# A nanobody on the helical face of a bacterial chemotaxis protein

The nanobody covered a largely helical surface of a bacterial chemotaxis protein, where exposed hydrophobic side chains lay among acidic ones, with a loop along one side. The structures and all effects on binding came from a prediction model and were not measured.

Target sequence: MTDENRKIWERISSYAEEALKDIDPQKTQVSVQLDALRPVMNEIAAEKGMSLEDVFILYMDLASEAAVEAEAKFQAEMGEEGQGFSGRANSL

Starting nanobody: QLQLVESGGGLVQAGGSLRLSCTASGSAQLMGWFRQGPGKEREFVAVIIISDGNTYYVDSVKGRFTISRDNAKNTLYLQMNSLKSEDTAVYYCAAARLIFNAFDYWGKGTRVTVSS

The predicted pose of the binder on its target:
């Protein structure tokens, strides 16, 4: 992830943490969650000359990259599992 | 625990079509397709918001790919038309309950190879 893209990802994520801190995710549809983020996404869209849709797509791509990075870090930290590891059938 | 199983990958000539399927063992609010080409990072392809049916696509596939769902079968589809060699990749189905925390569930992937 580039430095510029990481700043975008962190900016949206930080905004989301504050804007949705009191929302119950199990009672709140994703579409409502998206609407809550519209202000920060519109700001980024204007600053970067992107459509709102393009900012959303960028965030989806960055979120998937962040998930891959987090999984890789978790596997490295749990590397001792590979020595006697029998968790290949672990479905959480 | 949500399990996702993709199918429908294969070898196809450029200009051809394929339809990918992803069967889910439970419900999700956001489902999508990602792909990873040889030597490349995983990239976004398409997503559908289950609650309202809104769809979003990466620019390189707009007009050629269509994401859809069958709620009765709990199955996500990706119709891929006018395939190009750059579409060669392993395609992953993904699902999320929350838009902000990355996709929580991933399939094993299905390989698509587009020959010229």
């Amino acid at each position: 992830m580039t430095d510029e893209n990481r700043k975008i990802w962190e900016r949206i994520s930080s905004y989301a943490e504050e804007a949705l801190k009191d929302i119950d995710p199990q009672k709140t549809q994703v579409s409502v969650q998206l609407d809550a983020l519209r202000p920060v996404m519109n700001e980024i869209a204007a600053e970067k000359g992107m459509s709102l849709e393009d900012v959303f797509i960028l965030y989806m791509d960055l979120a998937s990259e962040a998930a891959v990075e987090a999984e890789a870090k978790f596997q490295a930290e749990m590397g001792e599992e590979g020595q006697g590891f029998s968790g290949r059938a672990n479905s959480l | 625990q949500l399990q996702l199983v993709e199918s429908g990958g294969g070898l196809v000539q450029a200009g051809g079509s394929l339809r990918l399927s992803c069967t889910a063992s439970g419900s999700a609010q956001l489902m999508g397709w990602f792909r990873q080409g040889p030597g490349k990072e995983r990239e976004f392809v398409a997503v559908i918001i289950i609650s309202d049916g809104n769809t979003y696509y990466v620019d390189s596939v707009k007009g050629r790919f269509t994401i859809s769902r069958d709620n009765a079968k709990n199955t996500l589809y990706l119709q891929m038309n006018s395939l190009k060699s750059e579409d060669t990749a392993v395609y992953y189905c993904a699902a999320a309950r929350l838009i902000f925390n990355a996709f929580d569930y991933w399939g094993k992937g299905t390989r698509v190879t587009v020959s010229s």

Numbering runs sequentially along each chain and follows no antibody scheme. At the start, binder Q29 in CDR1 and S51 in CDR2 met the target around its own Q29, while binder L98, I99 and F100 in CDR3 reached target P25, L34 and L20, respectively. The binder's framework, including F44, V47 and Y56, lay along the target helix spanning E53 to V68. Each trial was made on the best design so far, called the baseline.

## CDR2 and the edge of the target loop

Trial 1, S51D, was favored by the calculation. Serine had simply rested against target Q29. Aspartate kept that contact and hydrogen-bonded to both the side chain and backbone of target S31, as suits a short side chain that accepts hydrogen bonds well. Binder L30 also gained contact with target V30, and binder R97 a backbone hydrogen bond to target Q33, so the benefit may have been partly indirect. S51D entered the baseline.

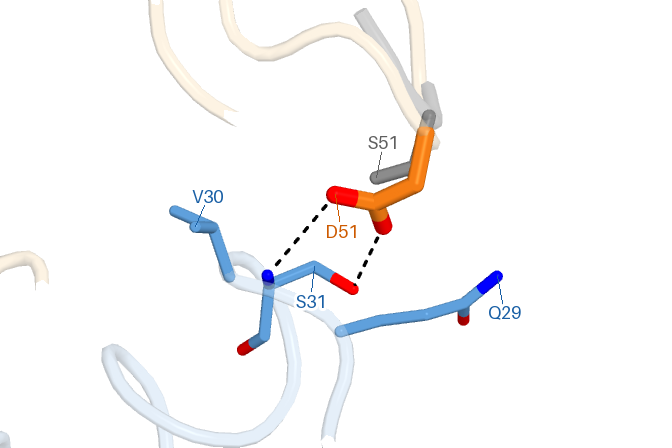
S51D, with the old side chain in gray, the new one in orange, and target Q29, V30 and S31 in blue. Each close-up shows one of several predicted models, with close polar atoms joined by dashes; the text counts only contacts that most of the models share.

Trial 2 combined D51L/R97T and was strongly disfavored. Leucine still touched target Q29 but had no polar group to offer target S31. Threonine lost the backbone bond to target Q33, only grazing it and P25. Either mutation could have caused the drop.

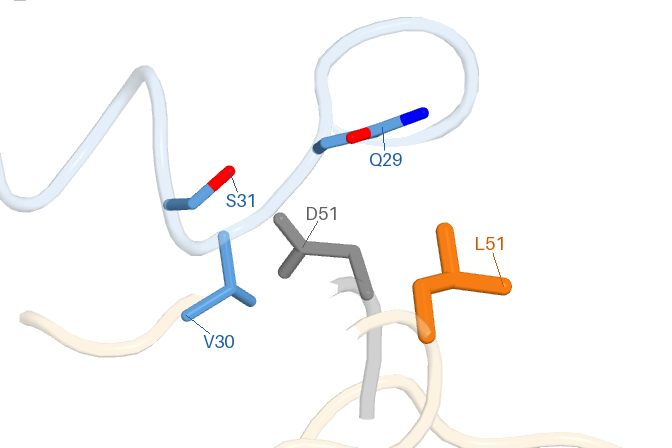
D51L beside target Q29, V30 and S31.

R97L, in trial 3, left the calculation essentially unmoved and was not kept. Leucine preserved the backbone hydrogen bond to target Q33, and binder Q29 gained one to the backbone of target P25. The arginine's charge therefore seemed dispensable.

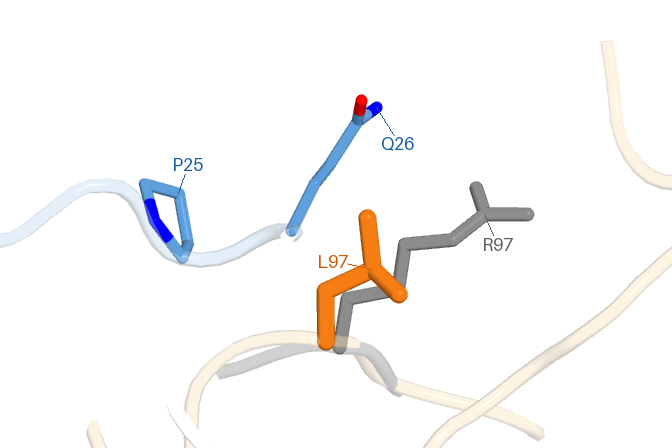
R97L near target P25 and Q26.

## The framework face and the flanking loops

In trial 4, Y56D was heavily disfavored. The tyrosine had lain against target E53 and F56, and with aspartate the nanobody could no longer be placed reliably. Removing an aromatic surface while putting a negative charge near target E53 was a plausible cause.

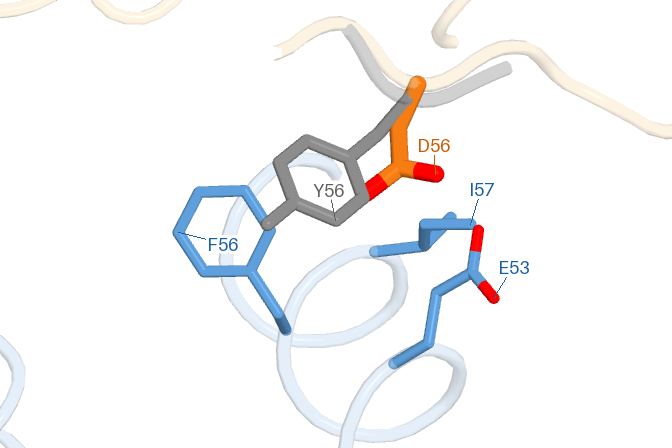
Y56D with target E53, F56 and I57.

Trial 5 introduced Q29L in the binder, and the calculation disfavored it. Glutamine had hydrogen-bonded to the backbone of target T28 and touched target Q29 and V30, whereas the nonpolar leucine kept only V30. The other loops loosened too, with binder R97 losing its bond to target Q33 and binder I99 leaving target F56.

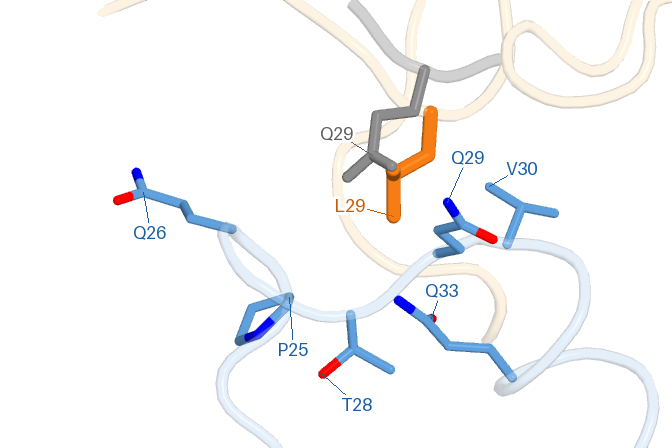
Binder Q29L among target T28, Q29 and V30.

D51H/D52L, trial 6, was strongly disfavored. Binder D51 had been bonded to target S31, which binder D52 only brushed. Both short acidic side chains became bulkier ones, but no trustworthy arrangement of the complex emerged to show which mattered.

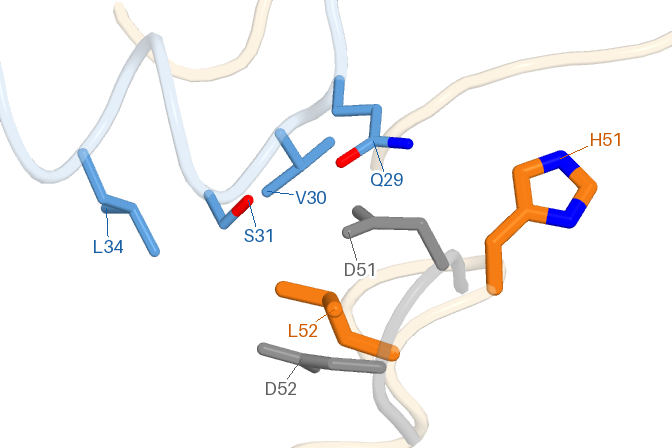
D51H/D52L near target Q29, V30, S31 and L34.

Trial 7 paired D51N/I99L, which the calculation disfavored. Asparagine hydrogen-bonded to target Q29 and S31 but lacked the bond to the S31 backbone. Leucine at binder 99 kept its backbone bond to target Q33 while trading target V30 and F56 for L34 and L37, and binder R97 lost its bond to Q33. Both mutations were conservative, yet both rearranged contacts, and their effects could not be separated.

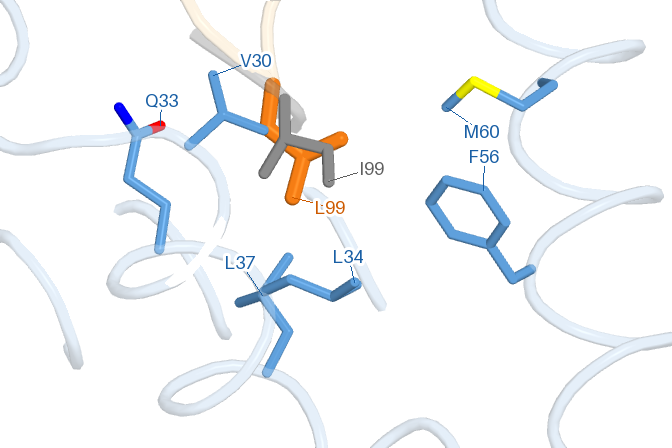
I99L among target V30, Q33, L34, L37 and F56.

In trial 8, I99R/F103D was disfavored. Isoleucine had fitted against target V30, Q33 and F56, but arginine hardly reached Q33. Phenylalanine had covered target M60 and A63, while aspartate found no lasting partner. Charged groups are costly to remove from water, which probably made them poor matches for these mostly nonpolar patches.

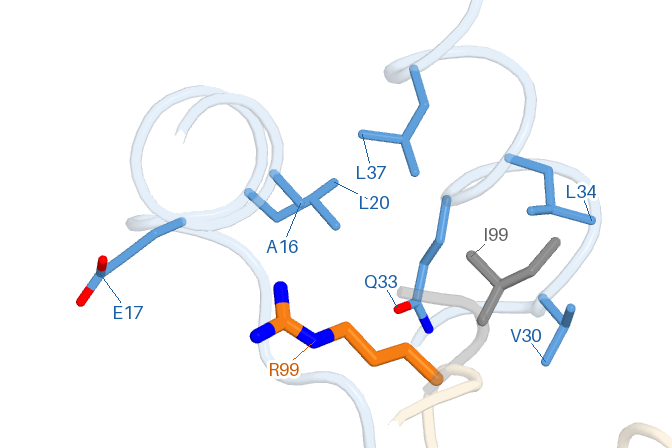
I99R with target V30, Q33, L34 and L37.

Trial 9, L30V/D51F, was disfavored by a wide margin. The baseline had binder L30 against target V30 and binder D51 bonded to target S31, but the mutant had no dependable placement. Phenylalanine may have crowded the site, consistent with the leucine and histidine results at 51, although each came with a second mutation.

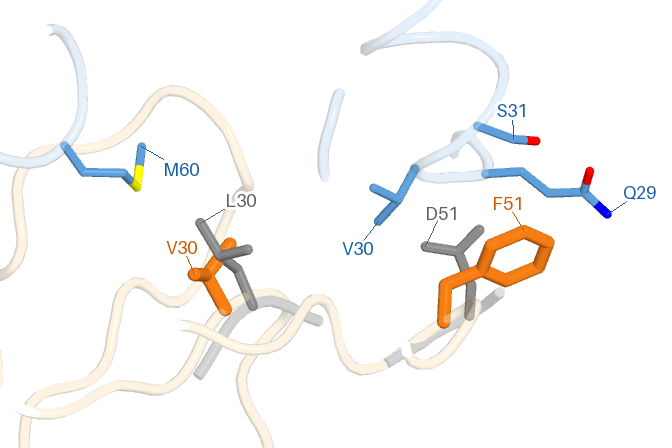
L30V/D51F with target Q29, V30, S31 and M60.

With V47Y/F103M in trial 10, the design was again strongly disfavored. Binder V47 had touched target F56, and binder F103 target M60 and A63. The mutant complex was too uncertain to read. Tyrosine may have been too large for the valine's space, or the ring at 103 may have been missed.

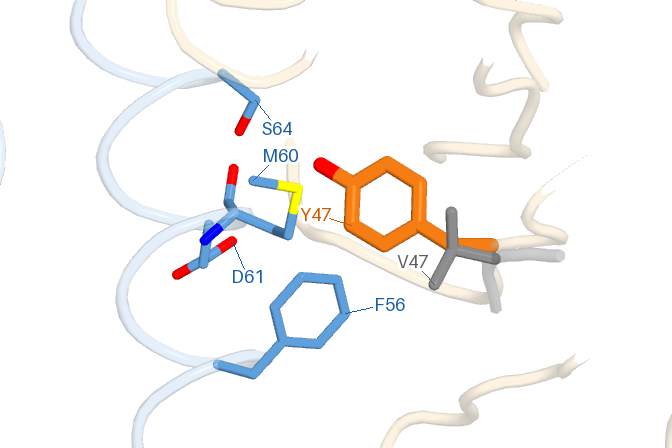
V47Y facing target F56, M60, D61 and S64.

## Around the target's P25 and V30

Trial 11 put Q29Y into the binder and was disfavored. Tyrosine kept target V30 but otherwise turned from target T28 and Q29 to Q26, hydrogen-bonding to its backbone. Binder D51 fitted less closely against target S31, and the salt bridge from binder K62 to target E53 disappeared. Accommodating the ring may have shifted the nanobody as a whole.

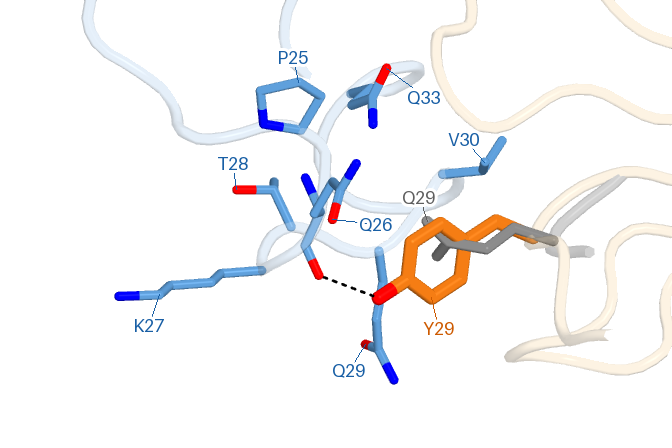
Binder Q29Y beside target Q26, T28, Q29 and V30.

Trial 12 made Q29G/D104Q, and the calculation favored it. Glycine gave up the bond to target T28 and only skimmed target V30, while binder 104 had no stable target contact before or after. Binder Y56 did gain target I57, but the contacts hardly explained the result. A more adaptable CDR1, or one less negative charge on a binder facing an acidic target, might have helped. Both mutations joined the baseline.

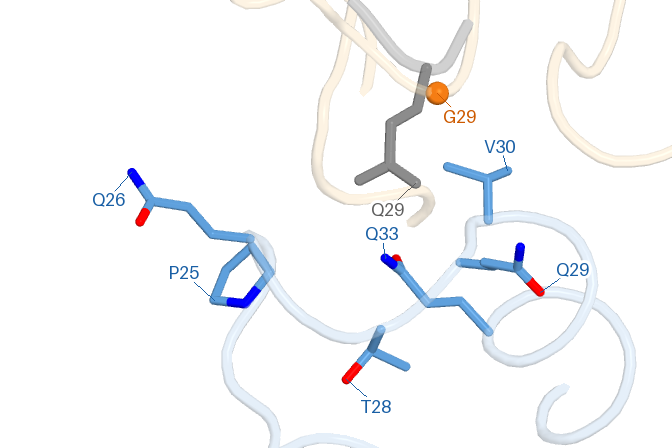
Binder Q29G beside target T28, Q29 and V30.

D51G/L98Q, trial 13, was neither favored nor disfavored, so the baseline stood. Glycine lost the hydrogen bonds to target V30 and S31, while glutamine stayed against target P25 as leucine had. Binder I49 and I99 gained target L34, perhaps in compensation. The aspartate's bonds were evidently not essential in this setting, which suggested that bulk had contributed to the largest losses involving 51.

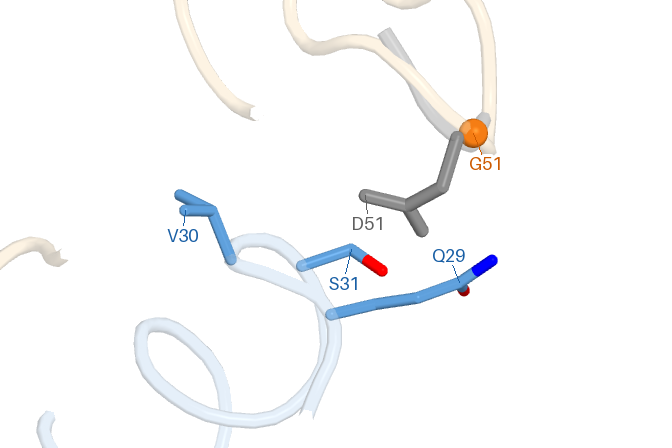
D51G near target Q29, V30 and S31.

## CDR3 across the helices

In trial 14, A102Y was disfavored by the calculation. Alanine had only just reached target A63, whereas tyrosine spread over target W9, A66, A67 and A70. The added contacts did not account for the loss, and they showed that a larger footprint need not mean better predicted binding.

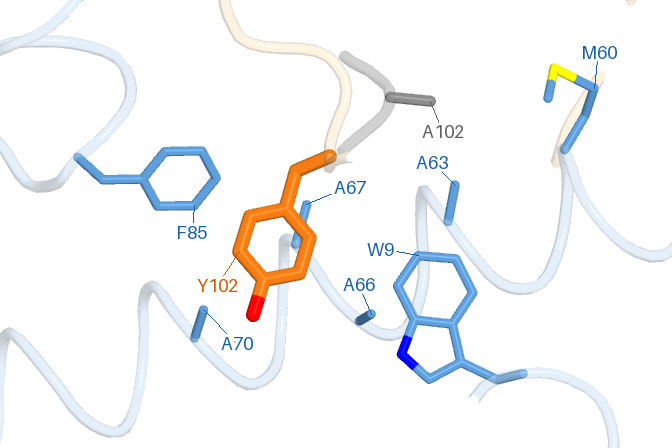
A102Y among target W9, A63, A66, A67 and A70.

Trial 15, F100L/F103W, was favored and became the baseline. Leucine kept target A16 and E17 and added S13, giving up target L20 and a backbone bond to Y59. At binder 103, phenylalanine had touched only target M60. Tryptophan extended over target A63 and S64 as well and hydrogen-bonded to the M60 backbone. Its broad ring and NH donor offered an attractive explanation, but neither mutation was tested alone.

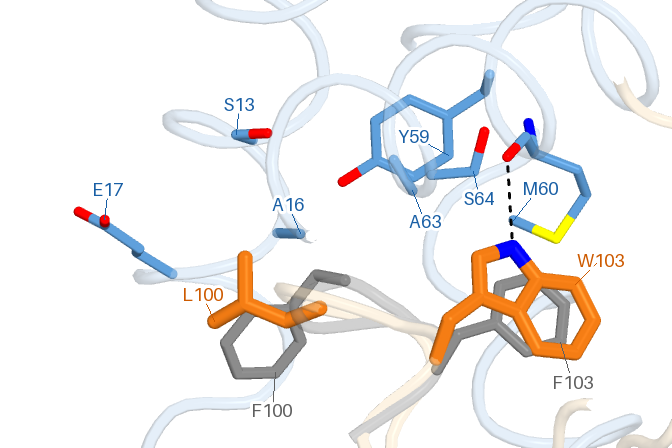
F100L/F103W with target S13, A16, E17, M60, A63 and S64.

I50L/L98D followed in trial 16 and was disfavored. Binder 50 made no persistent target contact with either side chain. Binder L98 had lain against target I23 and P25, and aspartate kept only P25. Nearby, binder R97 lost its bond to target Q33, and binder L100 withdrew from target S13 and E17.

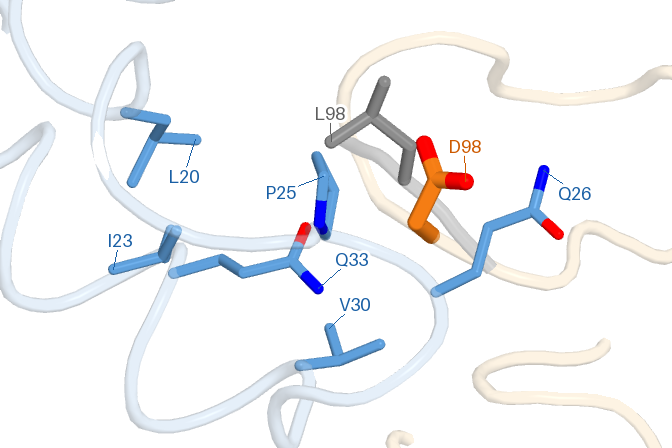
L98D, from I50L/L98D, near target I23, P25 and Q33.

Trial 17 tested L98D/I99V, which the calculation also disfavored. Aspartate again lost target I23. Valine retained the backbone bond to target Q33 and contact with L34, but the shorter side chain no longer reached target L37 or M60.

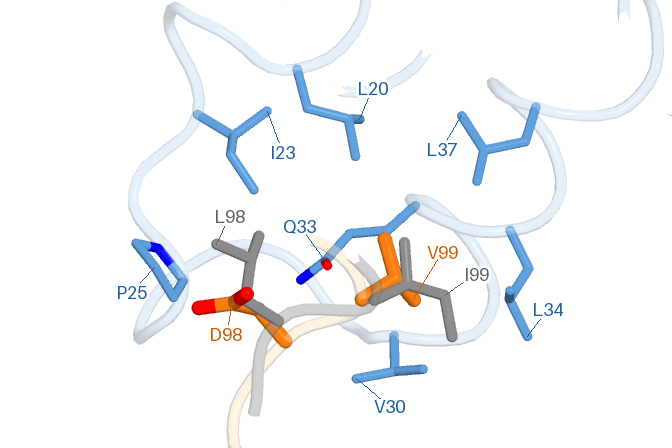
L98D/I99V with target I23, P25, Q33, L34 and L37.

L98D alone, in trial 18, was disfavored, so this mutation could have explained the direction of the previous two results. Contact with target I23 vanished again, as did binder R97's bond to target Q33 and binder L100's contact with target S13. A carboxylate probably sat poorly against the nonpolar isoleucine and proline, disturbing its neighbors in CDR3.

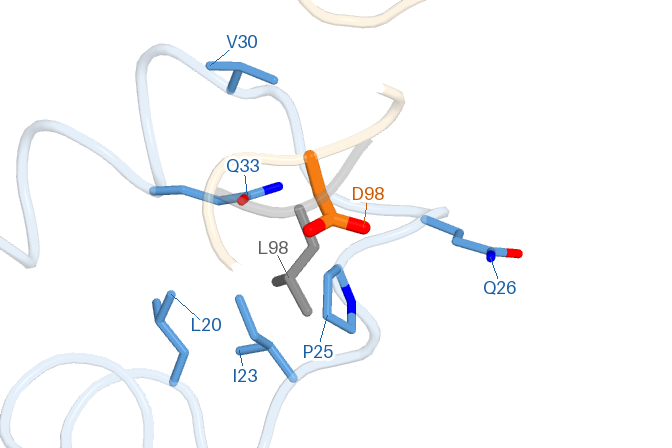
L98D near target L20, I23, P25 and Q33.

Trial 19, N54A/A102L, made no appreciable difference to the calculation and was not carried forward. Binder 54 had no steady partner in either form. Leucine at 102 turned alanine's glancing contacts into fuller ones with target Y59, M60 and A63. However, binder I99 left target M60 and binder R97 lost its bond to target Q33, so gains and losses may have cancelled.

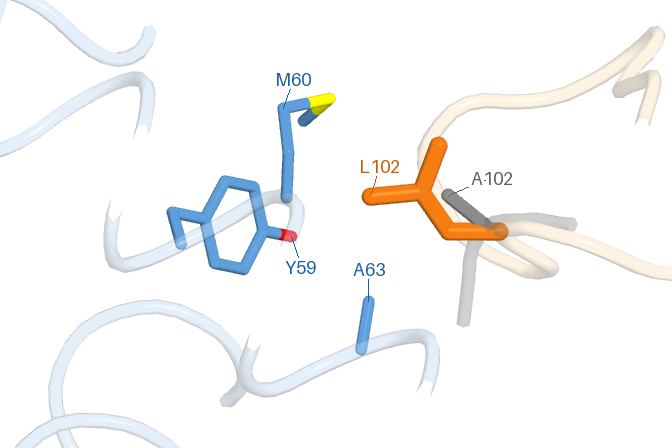
A102L against target Y59, M60 and A63.

## The interface as a whole

The best design was the one from trial 15, carrying Q29G/S51D/F100L/F103W/D104Q. The calculation strongly favored it over the starting nanobody, and its interface was predicted with confidence.

Final nanobody: QLQLVESGGGLVQAGGSLRLSCTASGSAGLMGWFRQGPGKEREFVAVIIIDDGNTYYVDSVKGRFTISRDNAKNTLYLQMNSLKSEDTAVYYCAAARLILNAWQYWGKGTRVTVSS

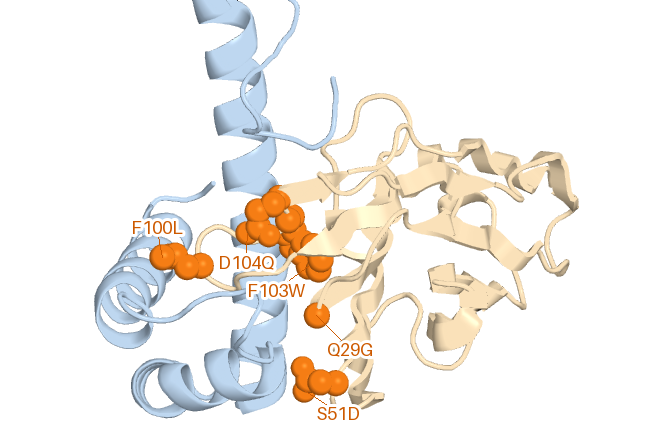
The final complex, with the target in pale blue, the binder in pale orange, and side chains that differ from the start as orange spheres.

The predictions favored a binder that laid aromatic and aliphatic side chains along the target helix, with binder F44, V47 and Y56 covering target F56, I57 and M60, and binder K62 pairing with target E53. In CDR3 they favored leucine at 98 against target I23 and P25, isoleucine at 99 against target L34, L37 and M60, and leucine at 100 together with tryptophan at 103. By the target loop, they preferred aspartate to serine at binder 51, where it bonded to target S31, though glycine was tolerated in one pairing. Glycine at binder 29 was favored alongside glutamine at 104.

The clearest things to avoid in the binder were aspartate at 56 or 98, leucine or tyrosine at 29, and tyrosine at 102. Paired mutations also argued, less directly, against bulky residues at 47 and 51 and charges at 99 and 103. Overall, the predictions favored well-fitted hydrophobic side chains over the helices and small residues at binder 29 and 51, beside the target loop.